# An antibody Fv against an archaeal small heat shock protein domain

The binder covers a surface made mostly of β-strands and their adjoining loops, with hydrophobic side chains lying beside basic ones. The target is an archaeal SHSP domain-containing protein, possibly just one domain of it. All structures and binding effects here are computed, not measured, and may be mistaken.

Target: MEPLTHVEEIEDSIIIYVDLPFVRKEDISIYLRGRLLEISAVTKVSVEKFNFGVFHRREEMKKFRKVFSLPYEVEPHSAKAKYQNGILKITLKKKVKREEIKVR

Starting Fv: VH: EVQLVQSGPEVKKPGASIKVSCRASGYTFTDHDITWVRQAPGQGLEWMGWINPNLGFTNSAQKFQGRVTMTTDTSTSTAYMEVRSLRSDDTAVYYCARIDLDPLSEDQLSYWGQGTLVTVSS VL: DIVMTQSPLSLPVTLGQPASISCRSSRGVVDDDGYTWLNWFQQRPGQSPRRLIHNASNRDSGVPDRFSGSGSRTDFTLKISRVEAEDVGVYYCMQSLEARYTFGQGTKVEIK

The predicted pose of the binder on its target:
Amino acid sequence: MEPLTHVEEIEDSIIIYVDLPFVRKEDISIYLRGRLLEISAVTKVSVEKFNFGVFHRREEMKKFRKVFSLPYEVEPHSAKAKYQNGILKITLKKKVKREEIKVR
Amino acid sequence: EVQLVQSGPEVKKPGASIKVSCRASGYTFTDHDITWVRQAPGQGLEWMGWINPNLGFTNSAQKFQGRVTMTTDTSTSTAYMEVRSLRSDDTAVYYCARIDLDPLSEDQLSYWGQGTLVTVSS
Amino acid sequence: DIVMTQSPLSLPVTLGQPASISCRSSRGVVDDDGYTWLNWFQQRPGQSPRRLIHNASNRDSGVPDRFSGSGSRTDFTLKISRVEAEDVGVYYCMQSLEARYTFGQGTKVEIK
């Protein structure tokens, strides 16, 4: 599964859109590890098999997993995700770096 | 089989630019970053930058900011790295690589192009 | 940027004997989940590099088990249990914790 993605960068945030149709919201996992963003999803695909004059329907699991390198660190607790109409929207707030000032 | 095939060697004069190509095959191009590394004659490896072909994110070593541009063409599965305002100390072999960084990936490997010798001389 | 410092820079070894290469980082290269973003690369004479070790101690696929990595936080070691002729080359550590990757200076391994 190879979803379409695009990115919108604004002043303090990165917004990532992933076209991820045919997935239930509760089956989507999103993790941040440093500057790596992991998106995974599991979907159930029905496979029909005809044996002995009887239709067999079985559930097969299809996995999607994609890891993206981010160009800078983000605030992990600022991450927001929304899934609607087959599109996953992830908003990540840029991490602000502070300079150390020595006390004299 | 994953392969990275680079453009051939080039000789350039100072002040010119060079654009090295890296054609990837055997995997989904947008699933992995492309990293650029150079090696001056007799010297060690020097990281130049990486590019994410899916999202277009890049990062580069501070010494190259302002004169290195990395791009990709997903329709041809090709990464490009351009160095502008070449100097004689830019003479090096330039490598592209796919270095797997995902901690949970089954395939923990690196794949490297054959290298592109760029010679900058007057 | 995180500075990676290798020692020794030149390591003559005897075939069949062990070799040990040290790498020190200027800051910790471990993320909050405990993953160590320390990599070891090998470059044989005239060849492109290849990675040997990720996560400080995990061998990449197809790397012989005579190669092992160890270490913690800022101090790392690559060991070759019994050096073979094909192990001649230059070995580099590299951190990938930060978006700007950095290599050590390299350690040249050669048979004496």

Numbering runs sequentially along each chain. Binder residues are marked VH or VL, and all others belong to the target. The starting Fv is the first running best.

## Candidate 1

Two swaps fall in CDR-H2: F to M at position 57 and N to W at position 59. VH F57 rests on target V7, I14, L70 and P71, while VH N59 hydrogen-bonds to the P71 backbone.

The candidate is a poorer predicted binder. No reliable pose emerges, so neither swap can be singled out.

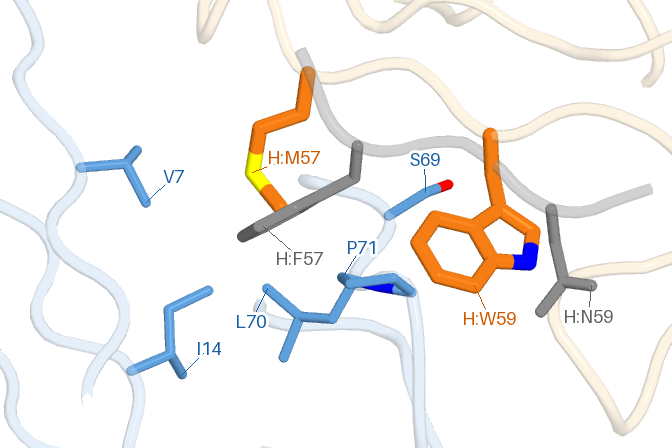
VH F to M at position 57 and N to W at position 59 near target V7, I14, L70 and P71, with old side chains gray, new ones orange and target residues blue. Only one of the repeated predictions is pictured each time, with dashes for its possible hydrogen bonds; the text counts only contacts that most of the models share.

## Candidate 2

VH takes T to N at position 30 and D to Y at position 102, and VL takes A to G at position 99. VH T30 grazes target E2 and K66, VH D102 forms a salt bridge with R65, and VL A99 lies against R35.

This combination underperforms in silico. The model cannot place it confidently, leaving the cause open.

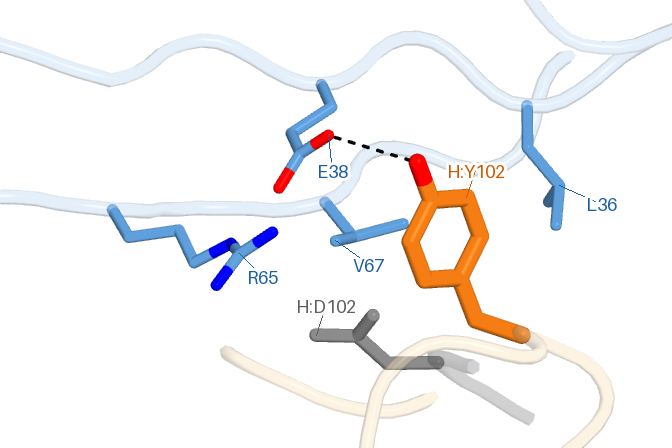
VH D to Y at position 102, with target L36, E38, R65 and V67.

## Candidate 3

The swaps are N to H at position 54 of VH and D to E at position 33 of VL. VH N54 hydrogen-bonds to target T5 and touches F68; VL D33 only brushes L32 and R33.

Together they are predicted to boost binding, and both enter the running best. VH H54 keeps both contacts and adds K66, while VH D102 gains a salt bridge with R33. VL E33 remains peripheral, so the broader ring at VH 54 is the likelier contributor.

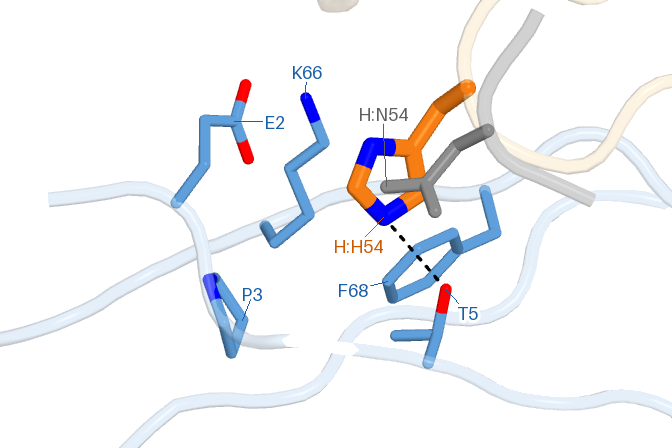
VH N to H at position 54, with target T5, K66 and F68.

## Candidate 4

VH receives H to W at position 54, S to K at position 105 and E to D at position 106. VH H54 contacts target T5, K66 and F68; the two CDR-H3 residues have no lasting contact.

The result is a better predicted binder, and all three swaps carry forward. VH W54 gives up the T5 hydrogen bond but spreads over T5, V18, I39, F64, K66 and F68. Nearby, VH T30 gains a hydrogen bond to K66, VH L55 reaches I16 and VH F57 reaches F68. Burying this hydrophobic surface probably outweighs placing VH K105 near the like-charged R65.

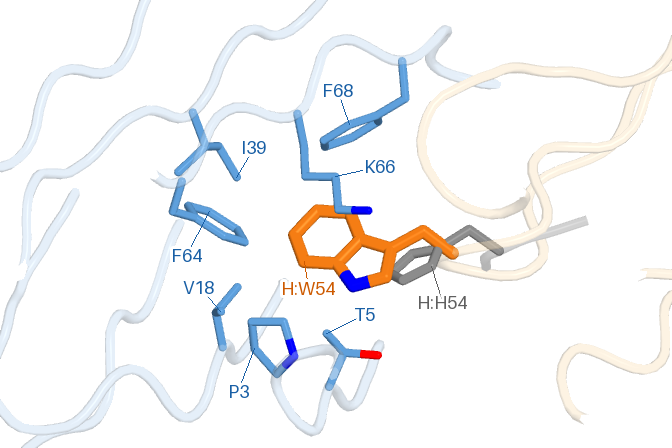
VH H to W at position 54, with target T5, V18, I39, F64, K66 and F68.

## Candidate 5

Next come L to W at position 55 and L to K at position 104, both in VH. VH L55 sits on target T5, V7, I16 and F68, whereas VH L104 skims R33, E38 and R65.

By the model, this Fv is less likely to bind. VH W55 retains only I16 and F68, and its neighbors lose some packing, which suggests crowding. VH K104 lies against R33, possibly adding repulsion.

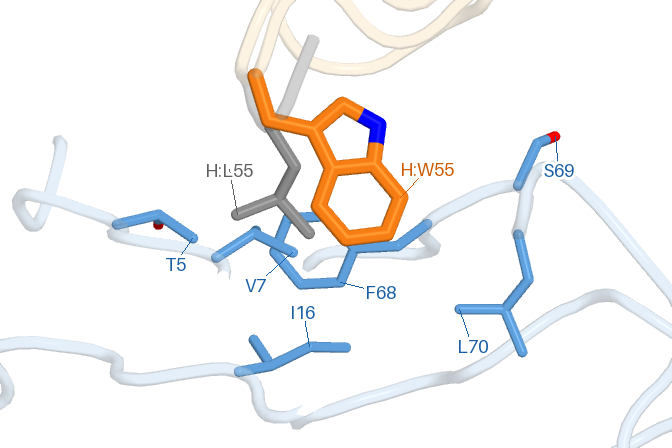
VH L to W at position 55, with target T5, V7, I16 and F68.

## Candidate 6

W to L at position 54 of VH accompanies Y to K at position 101 of VL. VH W54 covers the target patch around V18, F64 and F68; VL Y101 lightly touches R35 and S69.

The pair is predicted to destabilize the complex greatly. VH L54 contacts P3, T5 and F68 but misses V18, I39, F64 and K66, and VL K101 finds no steady partner. Leucine seems too small to replace the indole.

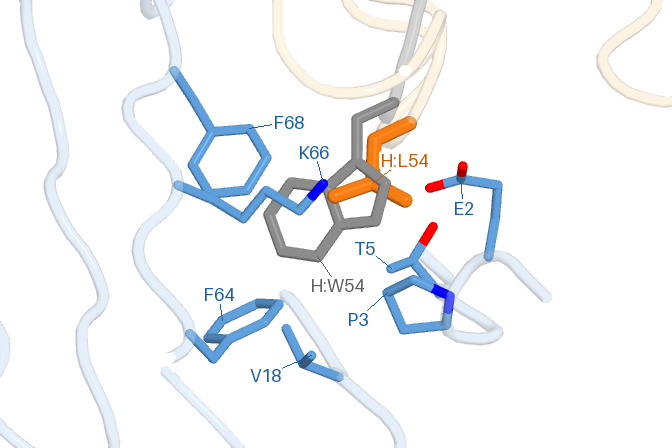
VH W to L at position 54, with target T5, V18, F64, K66 and F68.

## Candidate 7

This candidate has T to K at position 30 of VH and D to E at position 31 of VL. VH T30 hydrogen-bonds to target E2 and K66, and VL D31 forms a salt bridge with R33.

Predicted binding diminishes. VH K30 merely touches E2, while VL E31 trades the salt bridge for packing on R33 and a hydrogen bond to the G34 backbone. Losing the link to either K66 or R33 could be responsible.

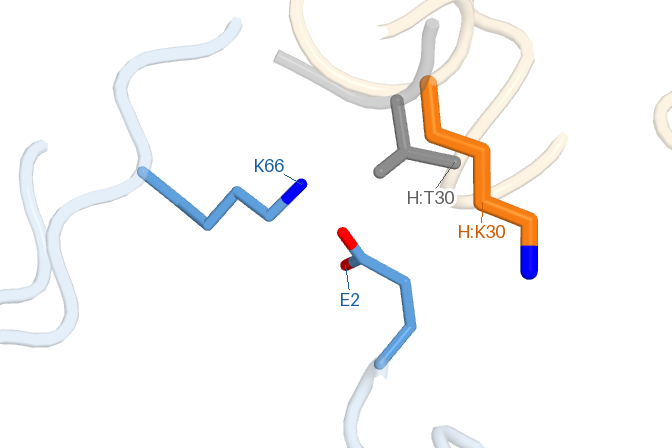
VH T to K at position 30, with target E2 and K66.

## Candidate 8

In VH, the swaps are T to N at position 30, W to L at position 54 and D to E at position 106. VH T30 bonds to target E2 and K66, VH W54 spans the V18 and F64 patch, and VH D106 has no steady contact.

In silico, the candidate underperforms badly. VH N30 hardly reaches E2, VH L54 keeps only F68, and VH E106 stays unengaged. Packing by VH L55 and F57 also thins, suggesting that the tryptophan supports its neighbors.

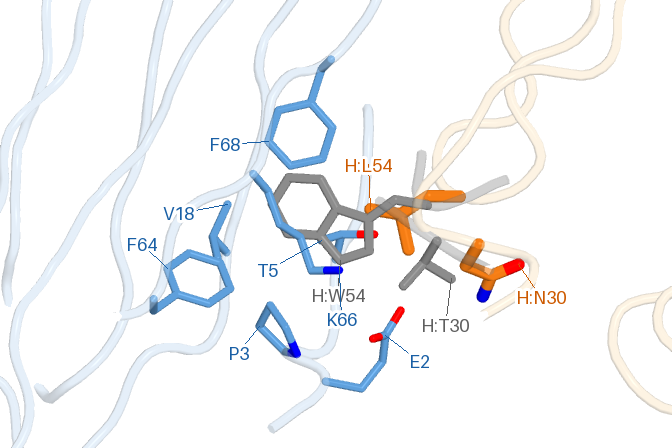
VH W to L at position 54 and T to N at position 30, with target E2, V18, F64, K66 and F68.

## Candidate 9

P to H at position 103 of VH is paired with Y to L at position 35 of VL. VH P103 leans on target R33 and L36, and VL Y35 grazes R33.

Predicted binding is essentially unchanged, so the running best stands. Both new side chains touch R33, and VL E33 forms a salt bridge with it, perhaps offsetting the lost L36 contact.

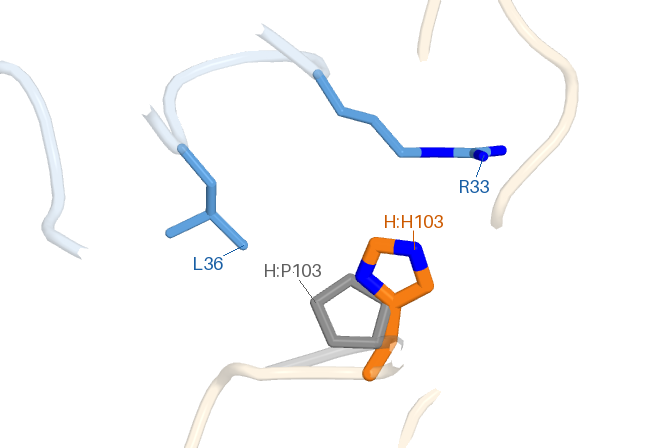
VH P to H at position 103, with target R33 and L36.

## Candidate 10

Here VH has D to S at position 33, and VL has L to R at position 97. VH D33 hydrogen-bonds to target S69, and VL L97 makes a backbone hydrogen bond with R35.

The model rates this candidate less likely to bind. Both bonds disappear, and a new salt bridge from VL R97 to target E73 apparently fails to compensate.

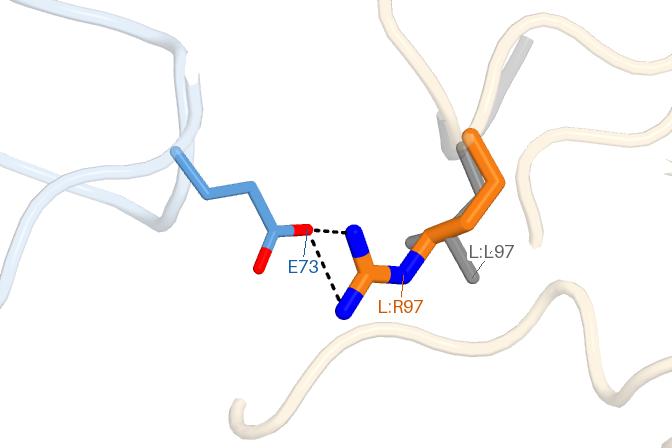
VL L to R at position 97, with target E73.

## Candidate 11

Two VH side chains are removed: T to G at position 30 and L to G at position 104. VH T30 bonds to target E2 and K66, while VH L104 brushes R33, E38 and R65.

The candidate performs about equally in silico and is not kept. VH G30 preserves a backbone hydrogen bond with K66, VH G104 has no steady contact, and VH W54 adds contacts with P3. Neither removed side chain appears essential here.

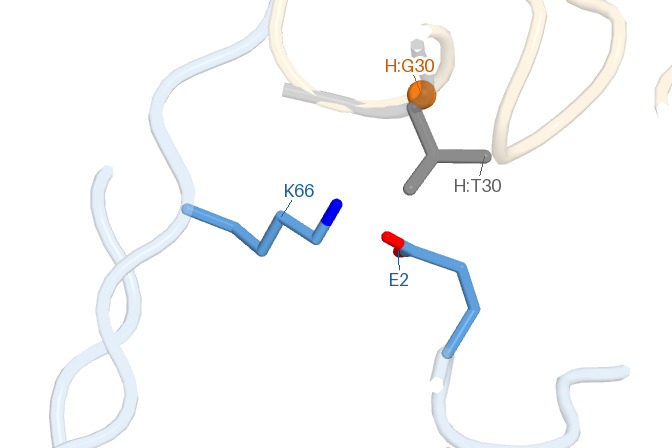
VH T to G at position 30, with target E2 and K66.

## Candidate 12

The swaps are D to N at position 102 of VH and W to Y at position 37 of VL. VH D102 forms a salt bridge with target R65, and VL W37 rests on L36.

They are predicted to stabilize the complex, and both join the running best. VH N102 and VL Y37 each pack against L36. Although the salt bridge goes, VH L104 now touches Y31 and V67 and makes a backbone hydrogen bond with R65. A better-seated CDR-H3 may explain the gain, but the swaps' separate shares are unknown.

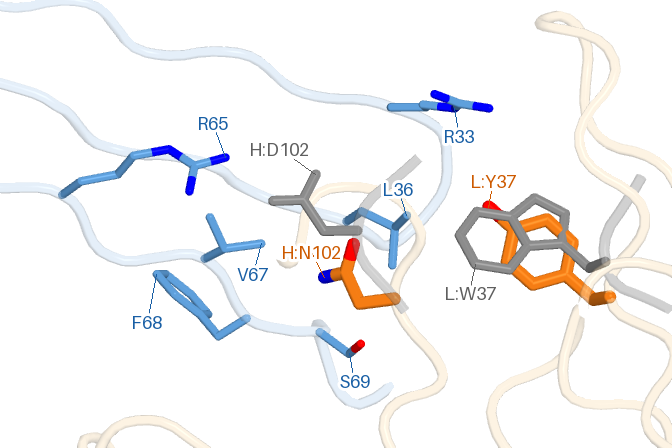
VH D to N at position 102 and VL W to Y at position 37, with target L36, R65 and V67.

## Candidate 13

VH takes W to T at position 50, W to I at position 54 and L to H at position 104. VH W50 covers target S69, L70 and P71; VH W54 covers T5, V18, F64, K66 and F68; VH L104 contacts Y31, R65 and V67.

This is a far poorer predicted binder, with no dependable pose. Removing two large aromatic surfaces is a plausible cause, though three sites change at once.

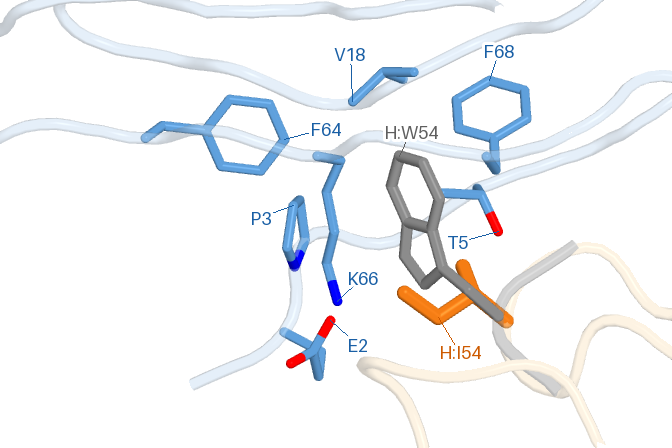
VH W to I at position 54, overlaid on the earlier design's pose, with target V18, F64, K66 and F68.

## Candidate 14

F to P at position 57 comes with D to N at position 106, both in VH. VH F57 lies across target V7, I14, I16, F68, L70 and P71, and VH D106 now forms a salt bridge with R65.

The swaps are predicted to diminish binding sharply, and the model settles on no pose. Proline probably cannot cover that patch and may distort the loop; losing the aspartate's charge could also matter.

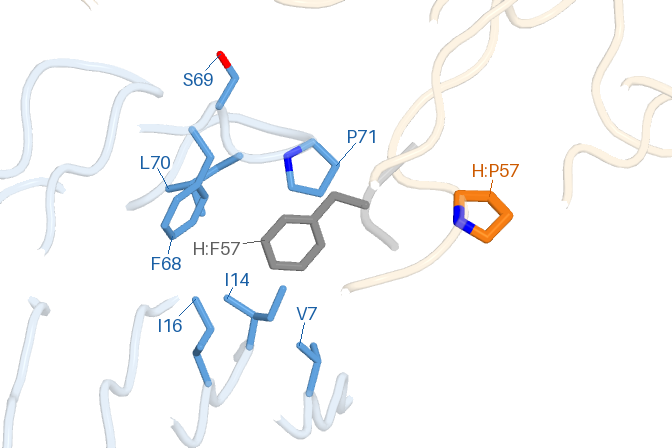
VH F to P at position 57, overlaid on the earlier design's pose, with target V7, I14, I16, F68, L70 and P71.

## Candidate 15

VH carries W to L at position 54 and K to S at position 105. VH W54 reaches target V18 and F64, among others, and VH K105 hydrogen-bonds to the V67 backbone.

Binding becomes much less likely, by the model. VH L54 holds T5, K66 and F68 but loses V18 and F64, while VH S105 only grazes R65. New hydrogen bonds elsewhere, to S69 and R35, seem a poor substitute.

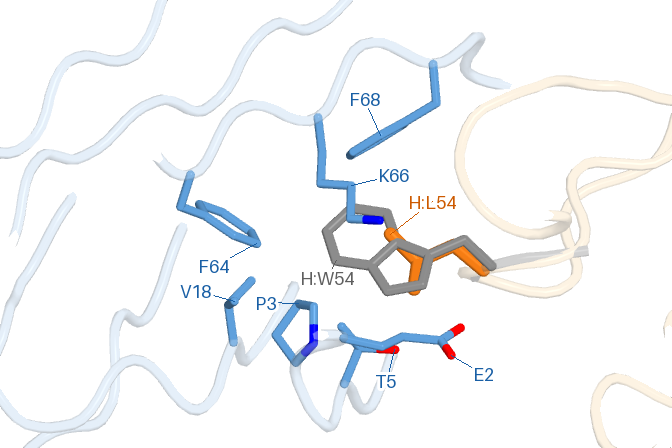
VH W to L at position 54, with target T5, V18, F64, K66 and F68.

## Candidate 16

The swaps are F to S at position 57 of VH and A to F at position 99 of VL. VH F57 covers the target patch from V7 to P71, and VL A99 touches R35.

The candidate underperforms by a wide margin in silico and adopts a different pose. VH S57 makes no lasting contact, and VL F99 lands on target H77. Either the missing ring or the added bulk could have displaced the Fv.

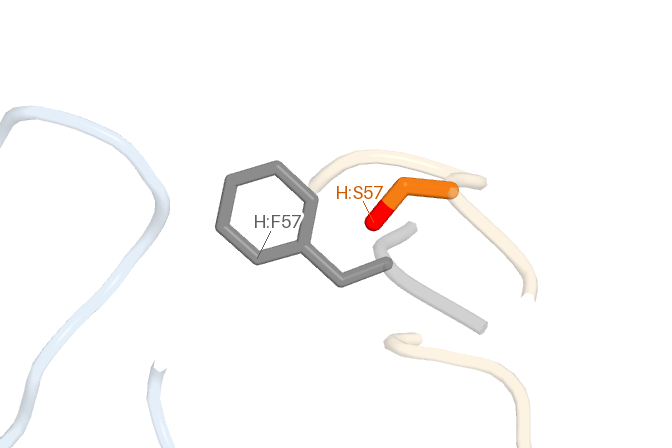
VH F to S at position 57, with the old binder overlaid on the new pose and no target residue near enough to draw.

## Candidate 17

VH has W to L at position 54 and N to G at position 102, and VL has L to Y at position 97. VH W54 covers the target's V18 and F64 patch, VH N102 touches L36, and VL L97 makes a backbone hydrogen bond with R35.

A large destabilization of the complex is predicted. VL Y97 keeps its bond, VH G102 scarcely meets L36, and VH L54 again misses V18 and F64. Every candidate with leucine here fares much worse whatever accompanies it, which implicates the lost tryptophan.

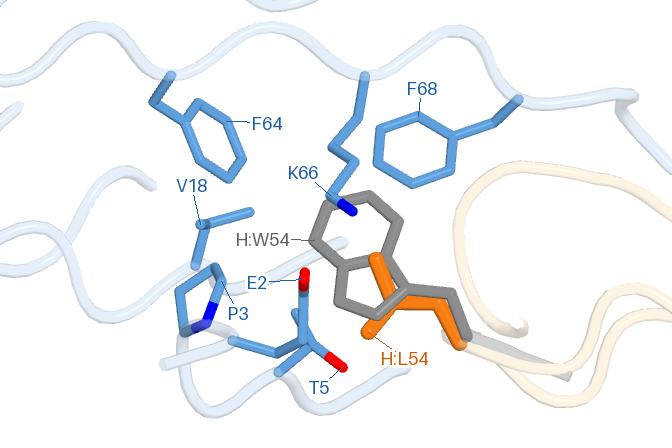
VH W to L at position 54, with target T5, V18, F64, K66 and F68.

## What this target wants

The overall best is candidate 12, a far better predicted binder than the start, with a moderately confident interface. It adds VH W54, N102, K105 and D106 and VL E33 and Y37.

Final Fv: VH: EVQLVQSGPEVKKPGASIKVSCRASGYTFTDHDITWVRQAPGQGLEWMGWINPWLGFTNSAQKFQGRVTMTTDTSTSTAYMEVRSLRSDDTAVYYCARIDLNPLKDDQLSYWGQGTLVTVSS VL: DIVMTQSPLSLPVTLGQPASISCRSSRGVVDDEGYTYLNWFQQRPGQSPRRLIHNASNRDSGVPDRFSGSGSRTDFTLKISRVEAEDVGVYYCMQSLEARYTFGQGTKVEIK

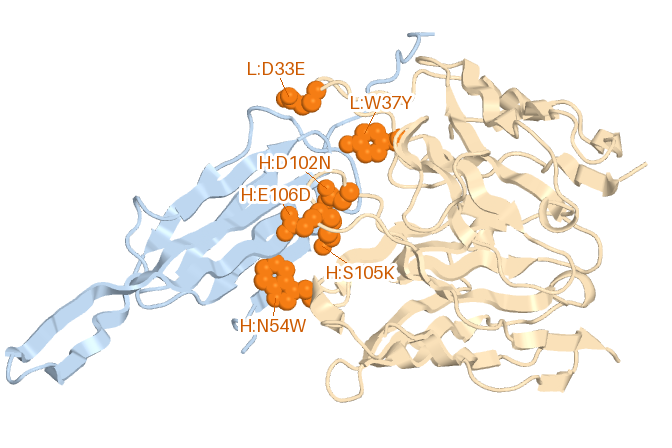
The final complex, with the target pale blue, the binder pale orange and side chains that differ from the start shown as orange spheres.

The predictions favor a hydrophobic CDR-H2. The strongest case is for tryptophan at VH 54, reaching target V18 and F64. Beside it, they favor leucine at VH 55, phenylalanine at VH 57 across V7, I14, I16, F68, L70 and P71, and tryptophan at VH 50 over S69 to P71, although these positions only ever change alongside others.

Around this core, the favored design sets aspartates against basic target residues: VH D31 with K66, VH D106 with R65 and VL D31 with R33. Neutral VH N102 and VL Y37 meet L36, and the CDR-L3 backbone holds R35. VH 30 and 103 tolerate some variation.

The predictions argue against shrinking the CDR-H2 aromatics, enlarging VH 55, or giving up established hydrogen bonds for a peripheral salt bridge.